The target was 2-amino-4-hydroxy-6-hydroxymethyldihydropteridine pyrophosphokinase from Gammaproteobacteria.

Target sequence: MIRVYIALGSNLAKPVDQVNCALEALAHMPRTKLVVCSAFYRSKPLGPQNQPDFLNAVVALDTELPPEELLDCTQAIEQNQGRVRKLERWGPRTLDLDMLLYGDRVINTERLTVPHYDMKNREFMLYPLAEIAPELVFPDGESLQTVLTHVPLNGLERW

Starting minibinder sequence: RESRTLVAKDEEETFFLFPYYEGFPPQVLISSYEGVEVHNFDSDEEALKFFKERIKGKNVKVVEY

Backbone model:
Amino acid sequence: MIRVYIALGSNLAKPVDQVNCALEALAHMPRTKLVVCSAFYRSKPLGPQNQPDFLNAVVALDTELPPEELLDCTQAIEQNQGRVRKLERWGPRTLDLDMLLYGDRVINTERLTVPHYDMKNREFMLYPLAEIAPELVFPDGESLQTVLTHVPLNGLERW
Amino acid sequence: RESRTLVAKDEEETFFLFPYYEGFPPQVLISSYEGVEVHNFDSDEEALKFFKERIKGKNVKVVEY
């Protein structure tokens, strides 16, 4: 099995309910074990500030699914809970599931960029990840703790 | 045989039990509109006891994964 980290985010349709549904769906995925979940966090939206705050969490999975098959599963969960993606990248979301890491692999395909392309700049991904994987080292050899010295909490707080 | 993830929920709360796995201690999450409780345990037996106590008397169905 390969260790995978997924970031969950939601700021629509009762975010706690959305994240709970997503956790259950992730636990039900084939050939996959949901290992641990971080606490839930509140963060300010990245884009338009006239939308609700986000609930964020990170989970650890162990999976036998190849990266693109795992992505198919997470996209199906997003579609079933949120169905419609907005045109604006930073607009309100019923549910986002972002693959942060897939073992030690670096993946750059049309569908998938792993490590997540911006995670080293996002407190709402890094701090929940550090809660469950404080000794994590990125594929490039940089430690999570080193990255955190450059990324302030930016108002991130427990939900 | 490995312990399984348990889920129970009603209209107000969702309860998760994630068993011990490869150095990760067992964890119980309890989420509601008021927030989330995260509880870690030294053993699956303690986590299960806590999970059962917290759902005691509630109208919930426990599902395994």

All structures and binding outcomes here were computed, and none came from a measurement.

## Variant 1

For the variant with S to D at binder position 31, the predicted strength of binding shrank sharply against the starting design, the first reference. S31, on strand 3, had hydrogen-bonded to target N20, whereas the variant had no reliable pose. The site probably suited a small, neutral side chain.

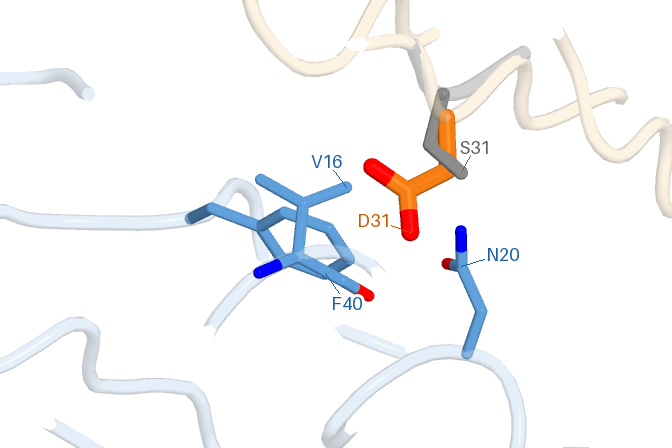
S to D at position 31, overlaid on the reference pose, with the old side chain gray, the new orange, and target V16, N20 and F40 blue. In every panel, a dashed line is a polar contact in that particular model; the description keeps to bonds found in a majority of the models.

## Variant 2

Q to F at position 27 — predicted call: far worse. Q27, on strand 3, had hydrogen-bonded to the backbone of target C37. A phenyl ring offered no such bond, which may explain why the binder could not be placed confidently.

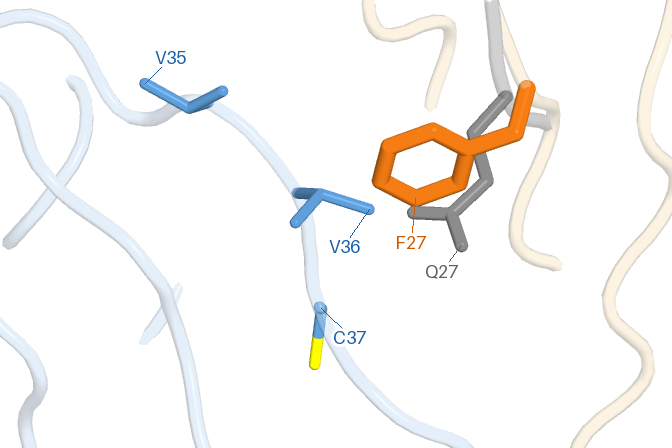
Q to F at position 27, overlaid near target V35, V36 and C37.

## Variant 3

On the matter of Y to E at position 21, predicted binding suffered badly. This loop tyrosine had rested against target K33, V35 and D62, hydrogen-bonding to the last. The pose became uncertain, perhaps because glutamate and D62 repelled each other.

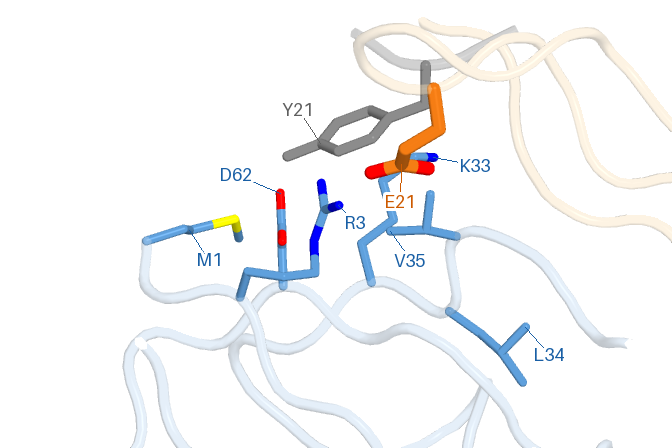
Y to E at position 21, overlaid near target K33, V35 and D62.

## Variant 4

With L to Y at position 29, the expected strength of binding shrank. L29, on strand 3, had packed against target C37, and the variant found no convincing pose. The larger, more polar tyrosine may have fitted poorly there.

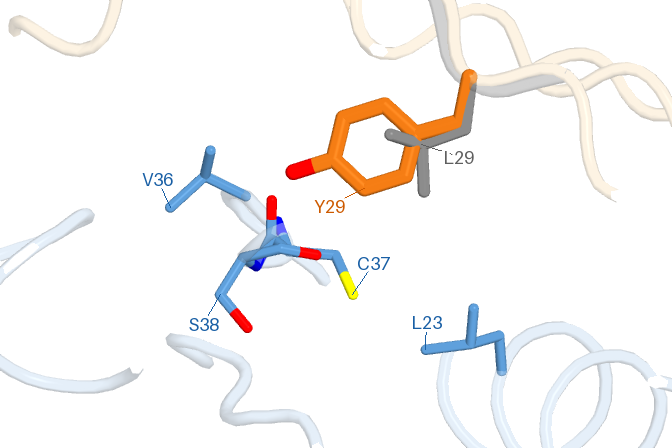
L to Y at position 29, overlaid near target L23 and C37.

## Variant 5

N to F at position 40 — predicted call: far better. On strand 4, asparagine had lacked a steady partner, but phenylalanine lay against target V36, probably covering hydrophobic surface. Binder V7 also gained contact with target E24. This variant became the reference.

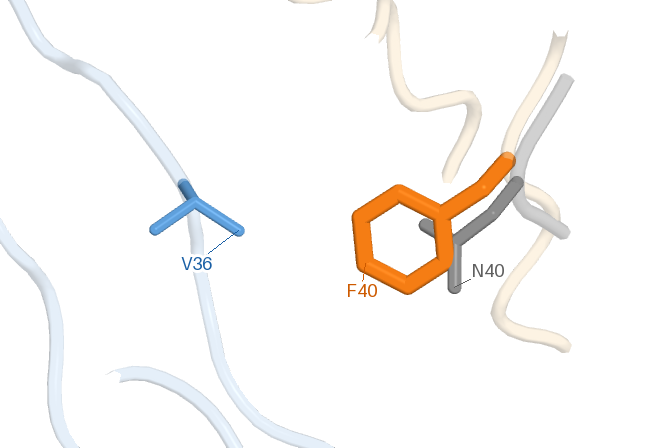
N to F at position 40, beside target V36.

## Variant 6

As for F to Y at position 16, modelled binding suffered greatly. F16, on strand 2, had nestled against target helix residues N20, L23 and E24. With one added hydroxyl the pose was no longer dependable, suggesting a snug site unable to accommodate a polar tip.

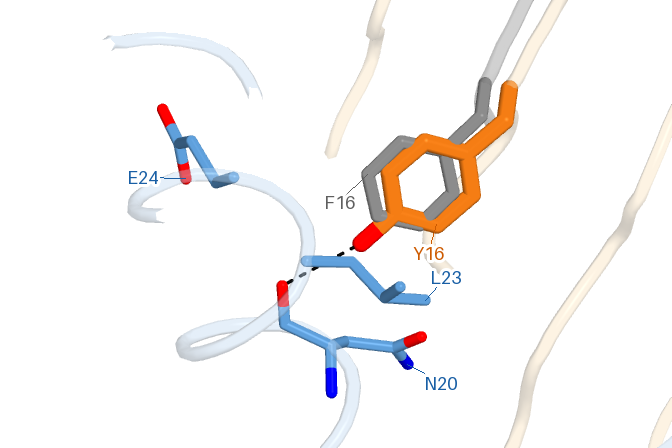
F to Y at position 16, beside target N20, L23 and E24.

## Variant 7

For Q to L at position 27, the computed strength of binding fell steeply. No trustworthy pose emerged. Leucine was closer to glutamine in size than phenylalanine had been, so the missing hydrogen bond to target C37 seemed a likelier cause than bulk.

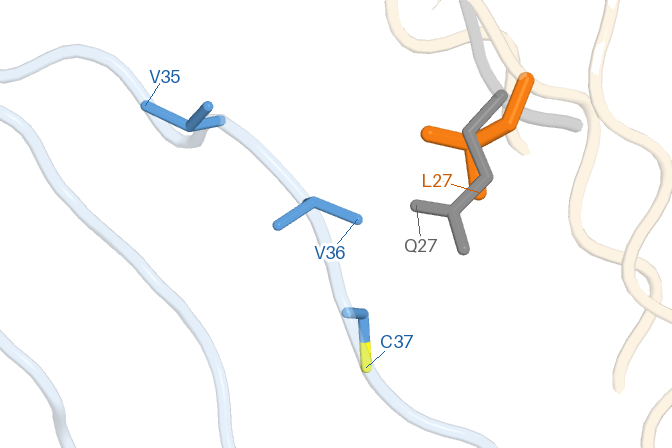
Q to L at position 27, overlaid near target V35, V36 and C37.

## Variant 8

L to A at position 29 with V to M at position 36 — predicted call: far worse. Binder L29 had touched target C37, and binder V36, on strand 4, had met target A39 and F40. The pose became uncertain, and this pair alone could not show which mutation was responsible.

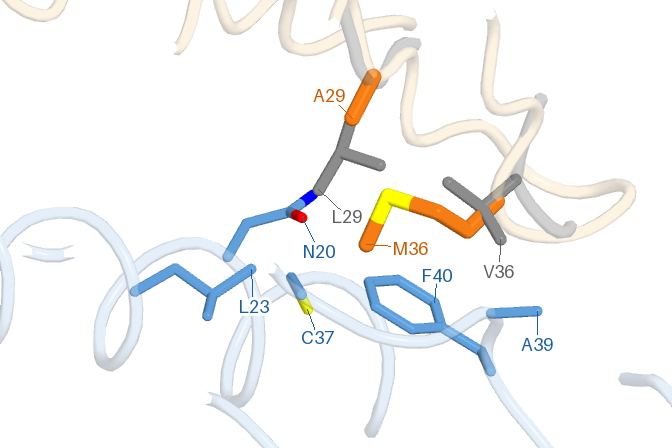
L to A at position 29 and V to M at position 36, overlaid near target C37, A39 and F40.

## Variant 9

On the matter of T to Y at position 14, predicted binding improved. On strand 2, threonine had touched and hydrogen-bonded to target N20. Tyrosine gave up the bond but lay across both N20 and E24, and broader coverage of that target helix apparently outweighed the loss. This became the reference.

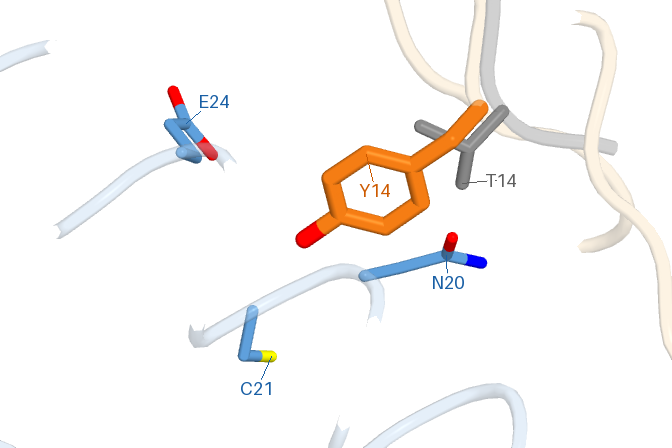
T to Y at position 14, beside target N20, C21 and E24.

## Variant 10

With F to Y at position 24, the predicted strength of binding persisted at about the same level. This loop residue kept its contacts with target R3, V35 and V36 and added a hydrogen bond to R3. The bond may merely have repaid the cost of taking the hydroxyl out of water. The reference stood.

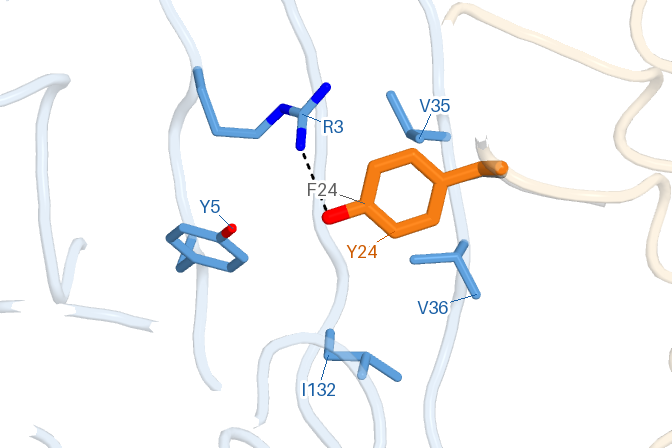
F to Y at position 24, beside target R3, V35 and V36.

## Variant 11

Y to A at position 21 with F to Y at position 24 — predicted call: better. A21 retained only the contact with target V35. Y24 kept the ring's packing and reached target I132, hydrogen-bonding to its backbone, while binder E22 gained a backbone hydrogen bond to target R3.

Since Y24 alone had made little difference, the gain seemed to need A21, either by itself or by letting the loop settle around Y24. Both mutations entered the reference.

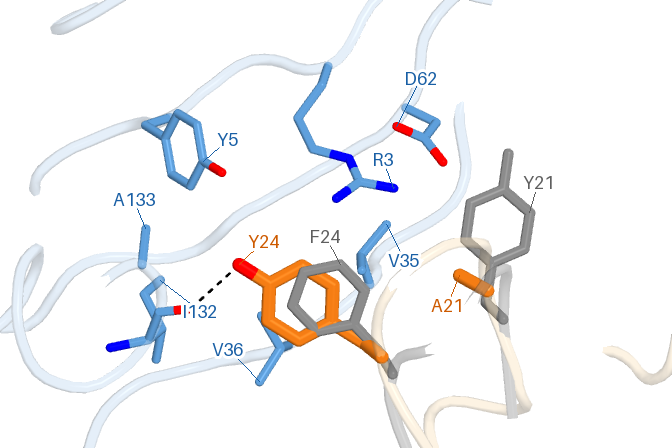
Y to A at position 21 and F to Y at position 24, beside target R3, V35, D62 and I132.

## Variant 12

As for Y to A at position 65, expected binding was essentially unaffected. This strand 5 residue still touched target A27 and H28 but lost its packing and hydrogen bond with target E24. Binder Y14 picked up a bond to E24, possibly compensating. The mutation was not kept.

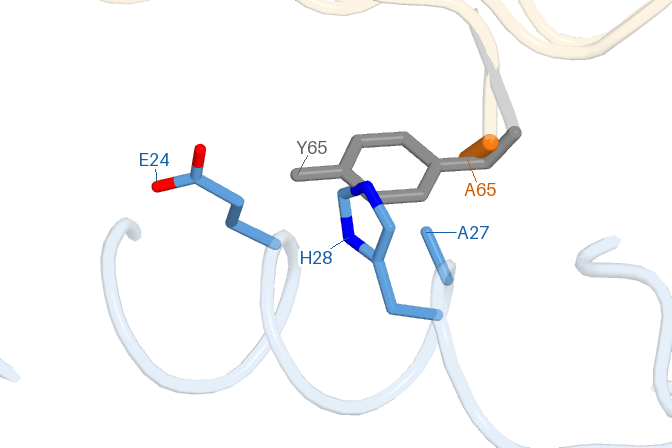
Y to A at position 65, beside target E24, A27 and H28.

## Variant 13

For E to Y at position 34, the modelled strength of binding held about level. The loop glutamate had only grazed target W159, and tyrosine found no consistent partner, so little seemed to be at stake. The reference stood.

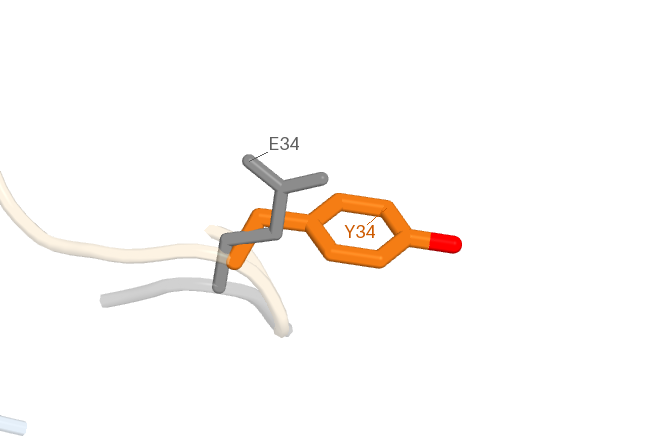
E to Y at position 34, with no target residue close enough to draw.

## Variant 14

S to H at position 31 — predicted call: far worse. Histidine kept the hydrogen bond to target N20 and packed against target N20 and F40. However, binder F16 lost target E24, L29 lost target C37, and Q27 moved its bond from the backbone of target C37 to that of V35. The larger side chain probably pushed its neighbours out of place.

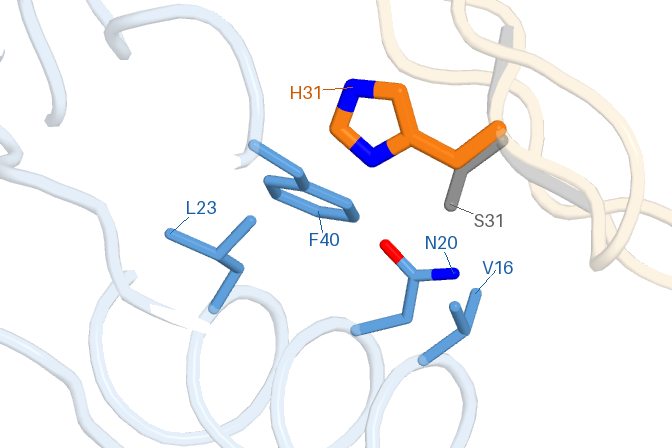
S to H at position 31, beside target N20, L23 and F40.

## Variant 15

On the matter of V to M at position 36, predicted binding was largely unaffected. Methionine met target A39 and F40 as valine had, and was not kept. This pointed to A29 as the likelier problem in variant 8, although the reference had changed since then.

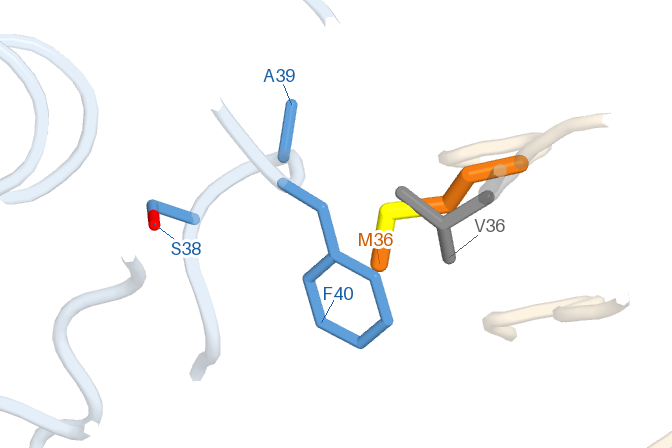
V to M at position 36, beside target S38, A39 and F40.

## Variant 16

With Q to V at position 27 and Y to F at position 33, the expected strength of binding shrank greatly. Q27 had touched target V36 and bonded to the C37 backbone, while loop residue Y33 had only brushed target V16 and W159. No reliable pose remained, and earlier variants cast suspicion on the loss of glutamine.

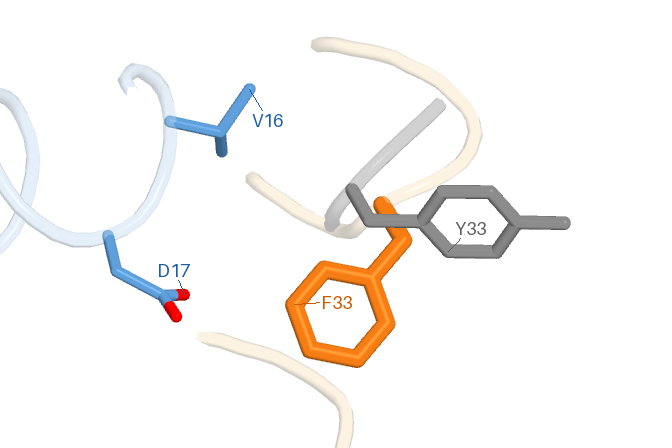
Y to F at position 33, overlaid near target V16 and D17.

## Variant 17

K to H at position 9 — predicted call: no real difference. A salt bridge from strand 1 to target E24 dwindled to a glancing contact, suggesting that the charge pair had contributed little. The reference kept K9.

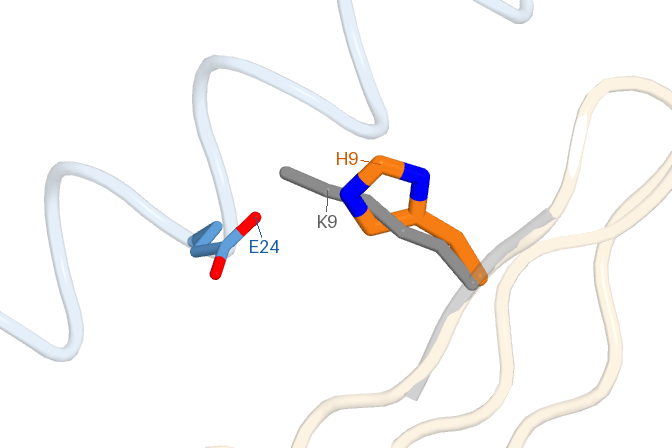
K to H at position 9, beside target E24.

## Variant 18

As for Y to E at position 24, computed binding suffered severely. Glutamate still touched target V35 and V36 but lost R3 and I132, including the backbone hydrogen bond. Despite the nearby arginine, this largely hydrophobic patch seemed to prefer a ring to a negative charge.

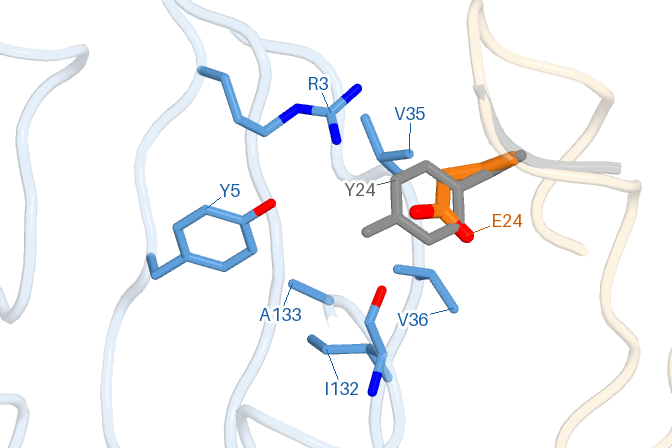
Y to E at position 24, beside target R3, V35, V36 and I132.

## Variant 19

For Y to F at position 33 alone, the predicted strength of binding persisted. Either ring only skimmed target V16 and W159, and the mutation was not kept. The drop in variant 16 therefore most likely came from replacing Q27.

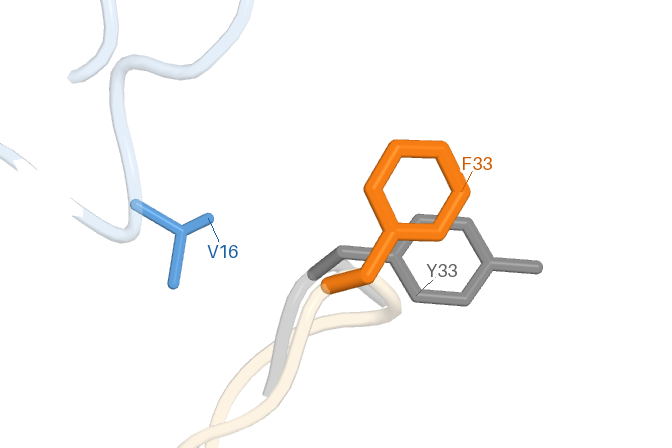
Y to F at position 33, beside target V16.

## The final design and its lessons

The best design overall was variant 11, predicted to bind far better than the start. It carried T to Y at position 14, Y to A at position 21, F to Y at position 24 and N to F at position 40.

Final sequence: RESRTLVAKDEEEYFFLFPYAEGYPPQVLISSYEGVEVHFFDSDEEALKFFKERIKGKNVKVVEY

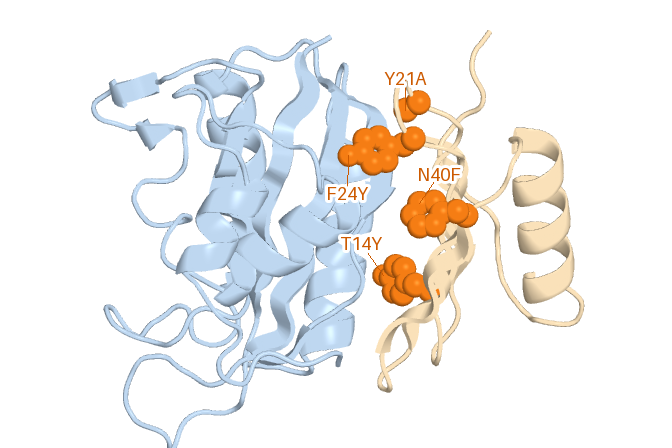
The final complex, with the target pale blue, the binder pale orange and the mutated side chains as orange spheres.

The predictions favored aromatic binder residues on two target surfaces: Y14 and F16 on the helix bearing N20 and E24, and F18, Y24 and F40 around the strand bearing V35 and V36. Y24 did best alongside a small A21. Between these surfaces, they favored Q27 for its bond to the target C37 backbone, leucine at position 29, and a small, neutral S31 facing target N20.

Binder positions 9, 33, 34, 36 and 65 tolerated the single mutations tried. The predictions disfavored acidic residues at positions 21, 24 and 31, hydrophobic replacements for Q27, rings at positions 29 and 31, and a hydroxyl on F16.